The target is a DUF2283 domain-containing protein from the Bacteroidota/Chlorobiota group, possibly a single domain of it. The site spans several strands and their connecting loops, and is rich in acidic residues.

Target sequence: MKFNYDKETDALYINFIDEPGVDSFEMAPDYIVDVDATGRVLGLEVLNVKKKFNFDSIIFNSLPVKDVQFVGQPI

Starting antibody Fv: VH: QVQLQESGPELVKPGASVKISCKASGYDSDFPYRSWVKQSNGKSLEWIGIISPDSGSTNYNQKFKGKATLTVDQASSTAYMQLNSLTSEDSAVYYCVRGMSASTQFGYWGQGTTLTVSS VL: DIVLTQSPSSIYASLGERVTLTCKASQDYHKPANWFQQKPGKSPKTLIYRNSNLRDGVPSRFSGGGSGQDYSLTISSLEFEDIGIYYCLQRGKGSTTFGGGTRLEIK

The two are predicted to dock like this:
């Protein structure tokens, strides 16, 4: 599972399944769901993220992951 | 500062194949999808398809199935498009484009690769 | 297939003039439009995504909107750097469709 932030659009993309989509739906203002041909959810796009969320910290409670990586950080 | 560098211009004969590369670089996340776009006659634009850089999974415009094959080398952050059975109608500028979402949102465009198919 | 029609194909306008470019979908697919600009000799640059959201670094004189089958891009006060071709695009089922483009020239 990947989290991508695009600074030019202030958009967060959460990729659940690494497949190209065929359609998308705005399920609520600024929340767009990507789907494949069977209706399976591939990812979630959130717009205007800086106004909605605080990214100073992220808390994981009982998340069953082996590793967490931060990539593309500033030098 | 994601940068997309495409391979240089190509002059090829009808019936040949060509493989265009698109290398992504920068310190930002390299998890945008790669889309490919054809620009004919300096204006007309057509979407060719999209590839996921991690899985290599693709989705093609029906018009380009059999004409274009999209691949990726994740280790080098390089996407490829192979065009087969070239004709003069394939002469165009081909852009590699960063897709932010699985559906499509065009953010960064490569510089374009000019393909000339000439007998 | 969805068809996006941009009209007129060319606009000639004076500096400081308000300019509105239009894009019409052949059917109402309930999808937003994106807009991008291609300056002479340059690669395309996205200006507006999902009808009205400006990309960072795009001047505030640009705005967009849309409802139903009709989409628009407005430049509130035209500047020399705005010369180029403007395209709309829309995602249909399984594919992305581009408009034919509108060339913007300064008189």
């Amino acid at each position: 599972m990947k989290f991508n932030y695009d600074k030019e659009t202030d958009a967060l993309y959460i990729n659940f399944i690494d497949e190209p989509g065929v359609d998308s739906f705005e399920m609520a203002p600024d929340y767009i769901v990507d789907v494949d041909a069977t209706g399976r959810v591939l990812g979630l796009e959130v717009l205007n993220v800086k106004k909605k969320f605080n990214f100073d910290s992220i808390i994981f409670n009982s998340l069953p992951v082996k590793d967490v990586q931060f990539v593309g950080q500033p030098i | 500062q994601v940068q997309l560098q495409e391979s240089g211009p190509e002059l090829v004969k009808p019936g040949a194949s060509v493989k265009i590369s698109c290398k992504a670089s920068g310190y930002d996340s390299d998890f945008p999808y790669r889309s490919w776009v054809k620009q004919s006659n300096g204006k007309s634009l057509e979407w060719i398809g999209i590839i996921s850089p991690d899985s290599g999974s693709t989705n093609y415009n029906q018009k380009f199935k059999g004409k274009a094959t999209l691949t990726v080398d994740q280790a080098s952050s390089t996407a490829y498009m192979q065009l087969n059975s070239l004709t003069s109608e394939d002469s165009a500028v081909y852009y590699c484009v960063r897709g932010m979402s699985a559906s499509t949102q065009f953010g960064y465009w490569g510089q374009g690769t000019t393909l000339t198919v000439s007998s | 297939d969805i068809v996006l029609t941009q009209s007129p194909s060319s606009i000639y306008a004076s500096l400081g003039e308000r300019v509105t470019l239009t894009c019409k979908a052949s059917q109402d697919y309930h999808k937003p439009a994106n807009w991008f600009q291609q300056k002479p000799g340059k690669s395309p640059k996205t200006l507006i995504y999902r009808n009205s959201n400006l990309r960072d670094g795009v001047p505030s004189r640009f705005s967009g909107g849309g409802s139903g089958q009709d989409y628009s891009l407005t430049i509130s006060s035209l500047e020399f750097e705005d010369i180029g071709i403007y395209y709309c695009l829309q995602r249909g089922k399984g594919s992305t469709t581009f408009g034919g483009g509108t060339r913007l020239e300064i008189k």

None of these binders has been made or tested, so structures and outcomes alike are predictions. Numbering is sequential along each chain. Binder residues are marked VH or VL, and unmarked residues belong to the target.

## Mutant 1: VL 91

With VL Arg91 to Leu in place, predicted binding stays level. The CDR-L3 arginine hydrogen-bonds to the Gly21 backbone, while leucine finds no lasting contact. That bond appears dispensable, and the starting design is kept.

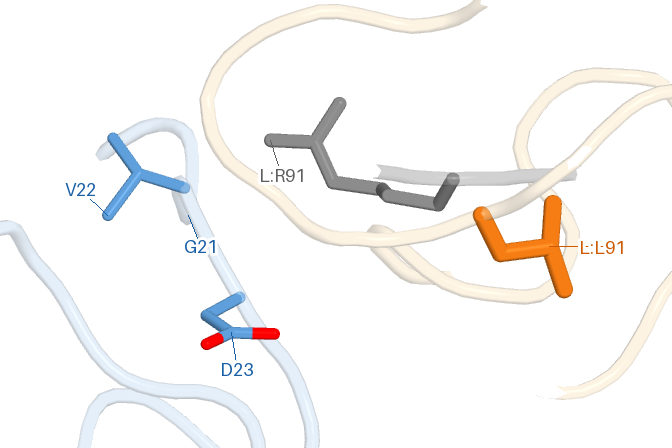
VL Arg91 to Leu near Gly21, Val22 and Asp23, with the old side chain gray, the new one orange and target residues blue. Throughout, dashed lines are the polar contacts of just the one model drawn; the discussion ignores those that don't recur across predictions.

## Mutant 2: VH 59

With VH Asn59 to Pro, the modelled target is engaged worse than by the starting design. The CDR-H2 asparagine only grazes Pro20, Gly21 and Val22, and the proline mutant cannot be placed reliably. Proline may distort the local backbone.

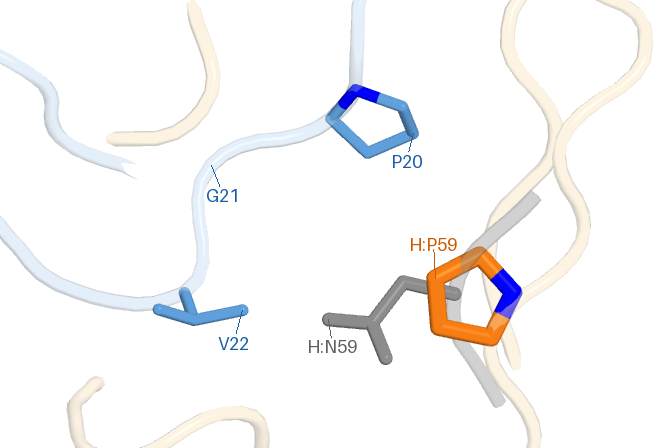
VH Asn59 to Pro near Pro20, Gly21 and Val22.

## Mutant 3: VH 33

The VH Tyr33 to Phe form is predicted to perform better than the starting design. This CDR-H1 ring gives up a hydrogen bond to the Glu19 backbone, but now lies against Tyr13 and Pro20 as well as Glu19. Nonpolar packing seems to suit this spot, and the mutant becomes the best design so far.

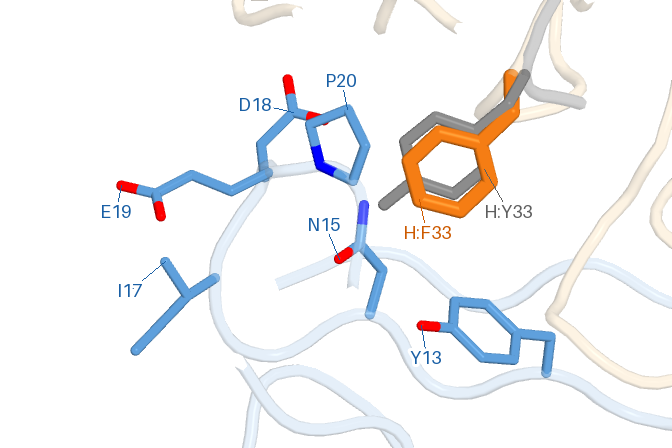
VH Tyr33 to Phe near Tyr13, Glu19 and Pro20.

## Mutant 4: VH 27 and VL 92

Once VH Tyr27 to Leu and VL Gly92 to Trp are in the sequence, expected affinity is lower. In CDR-H1, leucine keeps the tyrosine's contact with Gly72 but loses Gln73. In CDR-L3, tryptophan adds bulk yet only brushes Val22. Either change could be responsible.

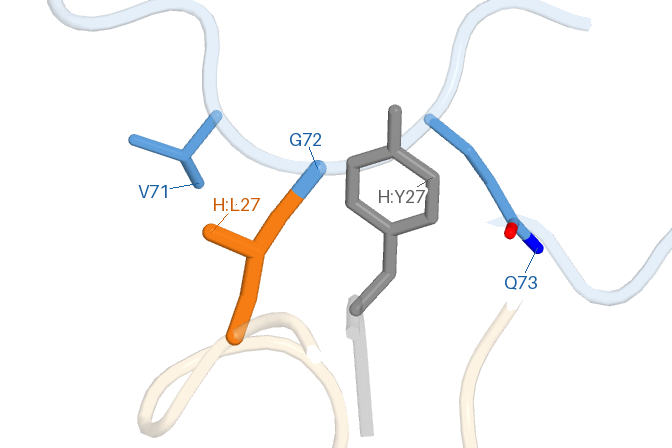
VH Tyr27 to Leu near Val71, Gly72 and Gln73, with the old binder laid onto the new pose.

## Mutant 5: VH 104

With VH Thr104 to Gln in place, computed binding holds steady. Glutamine trades packing against Thr9 for packing against Glu45, and preserves this CDR-H3 position's hydrogen bond to Glu45. Either neutral donor seems adequate, and threonine stays.

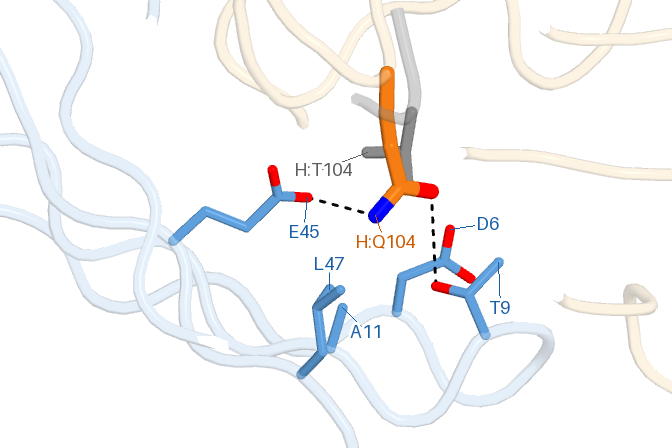
VH Thr104 to Gln near Thr9 and Glu45.

## Mutant 6: VH 52

With VH Ser52 to Lys, predicted engagement is poorer than for the best design so far. In CDR-H2, serine's hydrogen bond to Asp18 becomes a salt bridge, and lysine also bonds to Asn15. However, VH Phe33 loses Glu19 and VH Met100 loses Ala11, so the long side chain may disturb neighbouring packing.

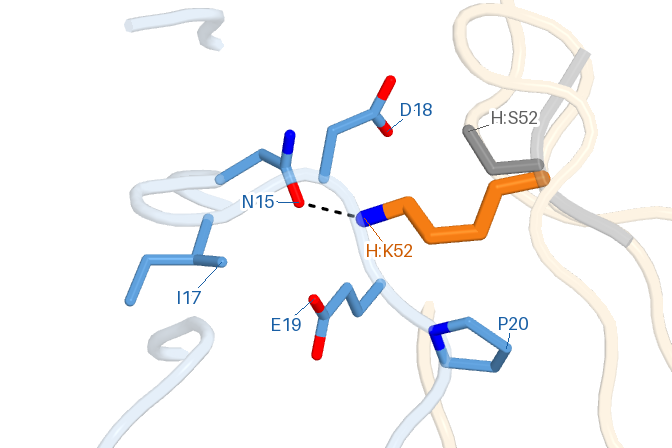
VH Ser52 to Lys near Asn15, Asp18, Glu19 and Pro20.

## Mutant 7: VH 103 and 108

The form with VH Ser103 to Trp and VH Tyr108 to Arg is predicted to outperform the best design so far. Tryptophan gives up serine's hydrogen bond to Glu45, bonds to the Pro20 backbone, and covers Gly21 through Asp23 plus Asp34. Arginine replaces tyrosine's hydrogen bond and packing at Glu8 with a salt bridge. Broader packing and charge pairing could each help, and both CDR-H3 changes are carried forward.

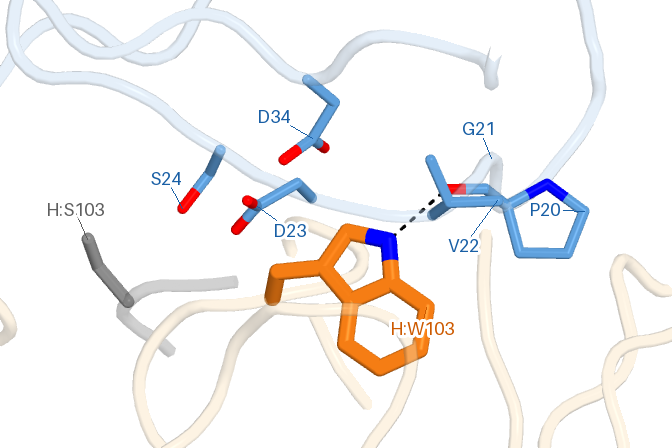
VH Ser103 to Trp near Pro20 through Ser24 and Asp34, with the old binder laid onto the new pose.

## Mutant 8: VH 101

Once VH Ser101 to Gly is in the sequence, expected affinity is about the same. Serine rests against Tyr13, which glycine hardly reaches. This CDR-H3 side chain apparently contributes little, and the change is not adopted.

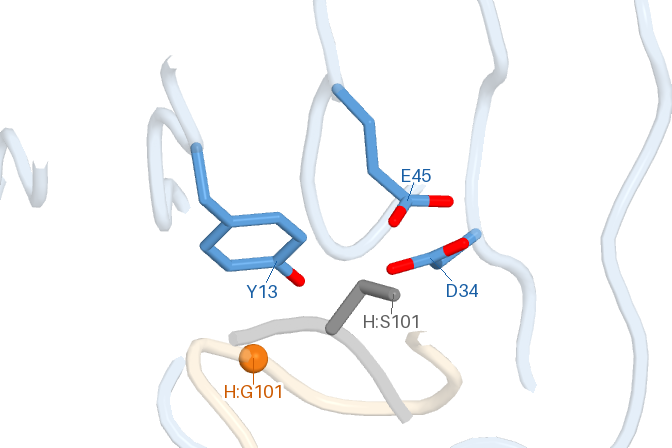
VH Ser101 to Gly near Tyr13, Asp34 and Glu45.

## Mutant 9: VL 31 and 55

With VL Lys31 to Thr and VL Arg55 to Ser in place, predicted binding falls. CDR-L1 loses a salt bridge to Asp23 and a hydrogen bond to the Ser24 backbone, while CDR-L2 loses salt bridges to Asp6 and Glu8. Removing two positive charges from an acidic interface is the likely cause, though their shares are unknown.

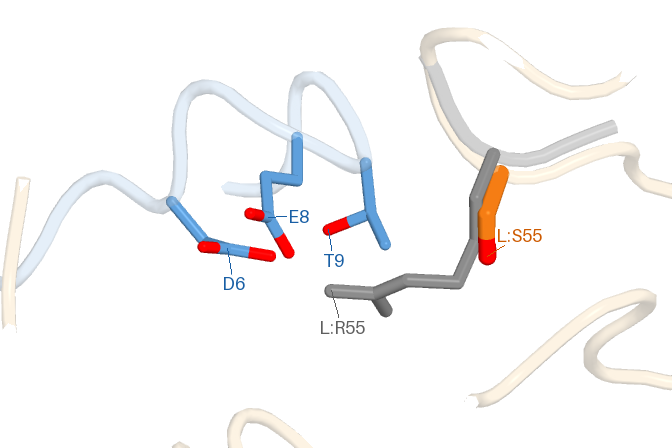
VL Arg55 to Ser near Asp6, Glu8 and Thr9.

## Mutant 10: VH 59 and VL 93

With VH Asn59 to Asp and VL Lys93 to Ile, the modelled target is engaged less well. Asparagine's hydrogen bond to the Gly21 backbone gives way to packing against Pro20, and the CDR-L3 position loses its backbone bond to Asp23. Both changes also make the binder more negative, which may disfavor this site.

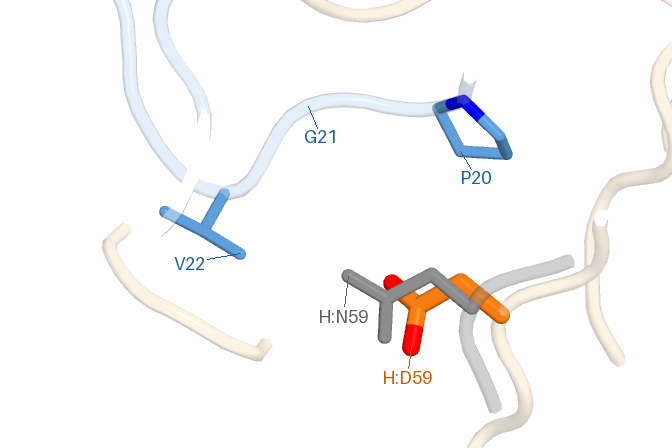
VH Asn59 to Asp near Pro20, Gly21 and Val22.

## Mutant 11: VH 108 and VL 49

The form with VH Arg108 to Gly and VL Tyr49 to Trp is predicted to perform worse than the best design so far. Glycine removes a salt bridge to Glu8. The framework tryptophan lies against Thr9 and Leu47 but lacks tyrosine's hydrogen bond to the Thr9 backbone. Either polar loss could matter.

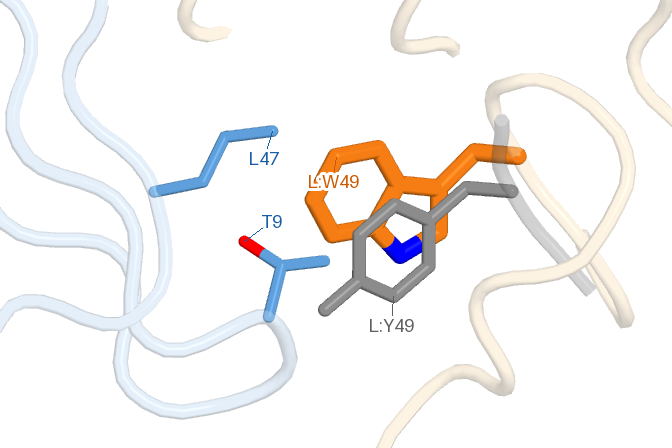
VL Tyr49 to Trp near Thr9 and Leu47.

## Mutant 12: VH 57

Once VH Ser57 to Gln is in the sequence, computed affinity is essentially unchanged. Both side chains sit against Glu19 from CDR-H2, and the extra length brings no new partner. Serine is retained.

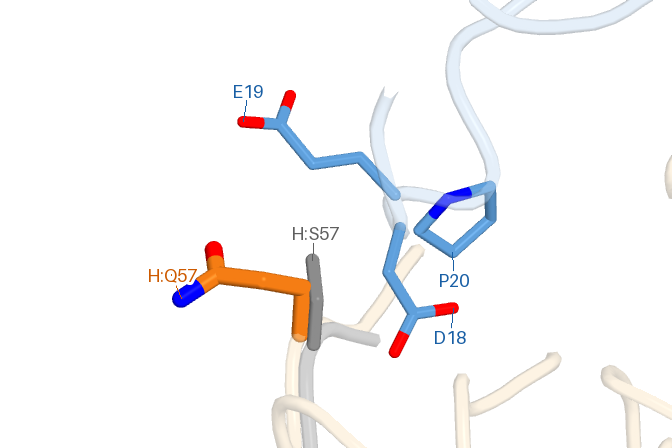
VH Ser57 to Gln near Asp18, Glu19 and Pro20.

## Mutant 13: VL 55

With VL Arg55 to Gln in place, predicted binding drops. Glutamine is long and polar but cannot replace the salt bridges to Asp6 and Glu8, and it only skims Glu8 and Thr9. Together with the earlier serine, this single change suggests that the charge matters.

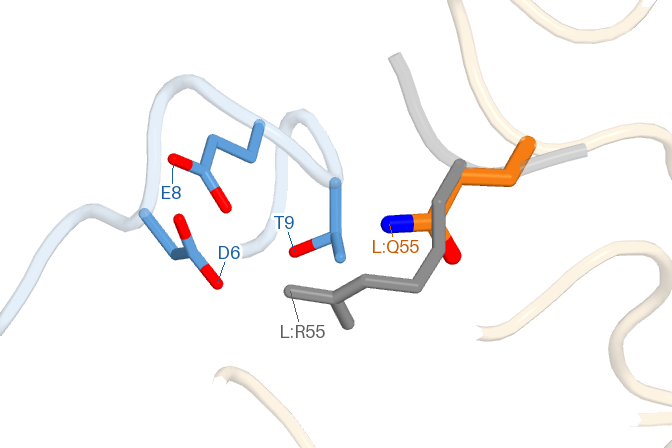
VL Arg55 to Gln near Asp6, Glu8 and Thr9.

## Mutant 14: VH 101

With VH Ser101 to Asp, the modelled target is engaged worse than by the best design so far. Aspartate keeps the Tyr13 contact but puts a negative charge near Asp34 and Glu45. Since glycine is tolerated here, repulsion is the likely explanation.

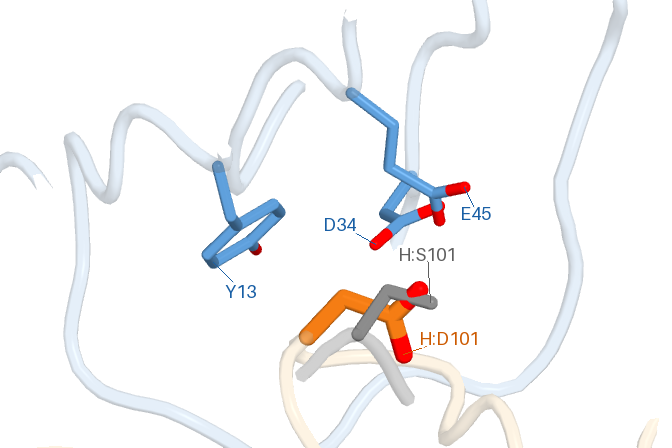
VH Ser101 to Asp near Tyr13, Asp34 and Glu45.

## Mutant 15: VH 101 and 103

The form with VH Ser101 to Gly and VH Trp103 to Val is predicted to perform better than the best design so far. Position 101 gives up its Tyr13 contact, and valine lies against Ile32 and Leu47 instead of tryptophan's patch around Gly21. The backbones of VH Gly101, VH Val103 and VH Thr104 now all hydrogen-bond to Glu45, suggesting that smaller residues let CDR-H3 settle around it. Glycine alone makes no difference, so the gain seems to need valine, perhaps helped by glycine. Both are kept.

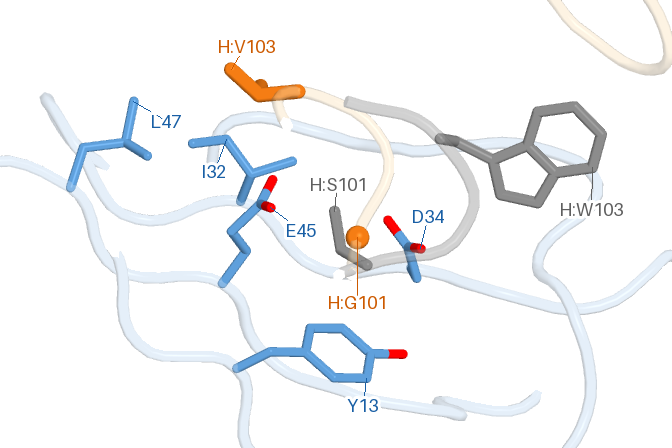
VH Trp103 to Val and VH Ser101 to Gly near Ile32, Glu45 and Leu47, with the old binder laid onto the new pose.

## Mutant 16: VH 104

Once VH Thr104 to Ile is in the sequence, expected affinity is much lower. Threonine touches Thr9 and holds Glu45 through both side chain and backbone. Isoleucine makes no stable contact, and the bonds from VH Gly101 and VH Val103 to Glu45 also vanish. As glutamine is tolerated in an earlier design, a neutral donor here may anchor the loop.

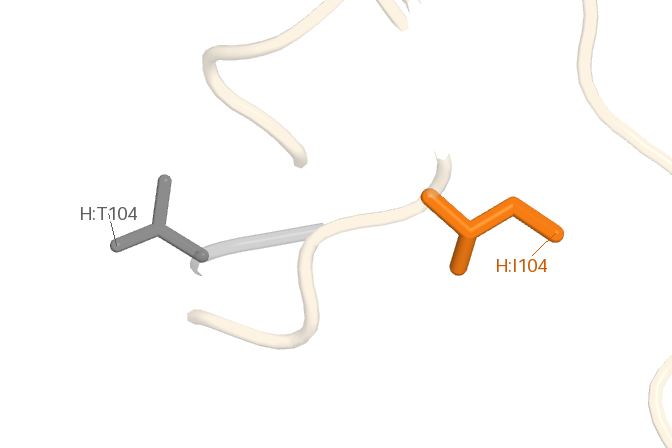
VH Thr104 to Ile, with the old binder laid onto the new pose.

## Mutant 17: VH 33 and 100

With VH Phe33 to Tyr and VH Met100 to Glu in place, predicted binding falls sharply. Tyrosine gains hydrogen bonds to Asn15, Asp18 and the Glu19 backbone but leaves Tyr13. In CDR-H3, methionine packs against Asn4, Asp6, Ala11 and Tyr13, whereas glutamate keeps only Tyr13 and adds negative charge. Tyrosine already ranks below phenylalanine, so both changes may contribute.

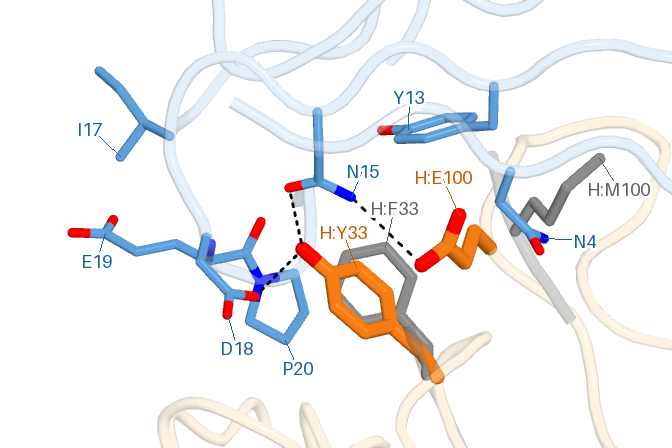
VH Phe33 to Tyr and VH Met100 to Glu near Asn4, Tyr13, Asn15, Asp18 and Glu19.

## Mutant 18: VH 100 and 104

With VH Met100 to Ser and VH Thr104 to Arg, the modelled target is engaged far worse. Serine seems too short to reproduce methionine's packing. Arginine, despite its complementary charge, loses threonine's hold on Glu45 and finds no other partner. The two effects cannot be separated.

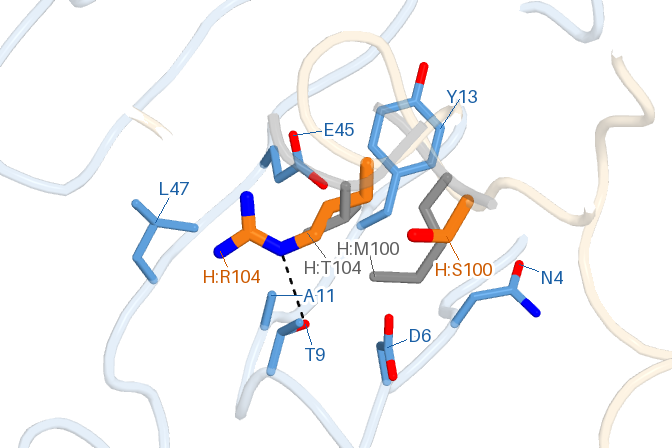
VH Met100 to Ser and VH Thr104 to Arg near Asp6, Tyr13 and Glu45.

## What the predictions favor

The best design overall is mutant 15, with a confidently modelled interface and far better predicted binding than the start. It carries VH Tyr33 to Phe, VH Ser101 to Gly, VH Ser103 to Val and VH Tyr108 to Arg.

Final sequence: VH: QVQLQESGPELVKPGASVKISCKASGYDSDFPFRSWVKQSNGKSLEWIGIISPDSGSTNYNQKFKGKATLTVDQASSTAYMQLNSLTSEDSAVYYCVRGMGAVTQFGRWGQGTTLTVSS VL: DIVLTQSPSSIYASLGERVTLTCKASQDYHKPANWFQQKPGKSPKTLIYRNSNLRDGVPSRFSGGGSGQDYSLTISSLEFEDIGIYYCLQRGKGSTTFGGGTRLEIK

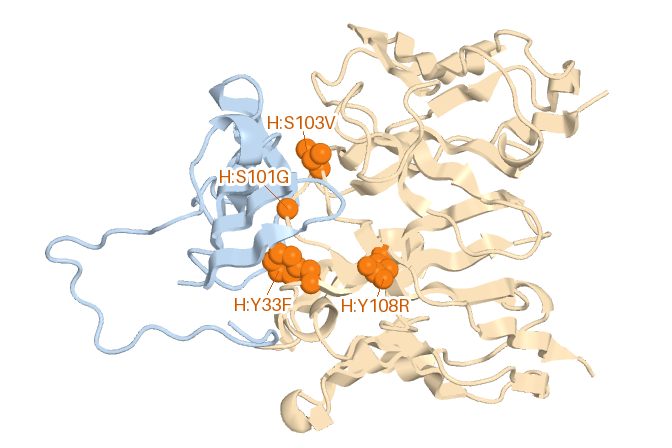
The final complex, with the target pale blue, the binder pale orange and side chains that differ from the start as orange spheres.

The predictions favor a compact CDR-H3 around Glu45, with glycine at VH 101, a small hydrophobe at VH 103 facing Ile32 and Leu47, and a neutral hydrogen-bond donor at VH 104. Beside Tyr13, they favor phenylalanine at VH 33 and probably methionine at VH 100, though the latter is only changed in pairs.

Positive residues suit the acidic patches: VL Arg55 and VH Arg108 near Glu8, and VL Lys31 at Asp23. Only VL Arg55 is tested alone, and in the final model it packs against Glu8 without its earlier salt bridges.

The predictions disfavor negative charge near Asp34 and Glu45, isoleucine at VH 104, proline at VH 59 and lysine at VH 52. An added salt bridge or hydrogen bond appears to help only if the surrounding fit survives.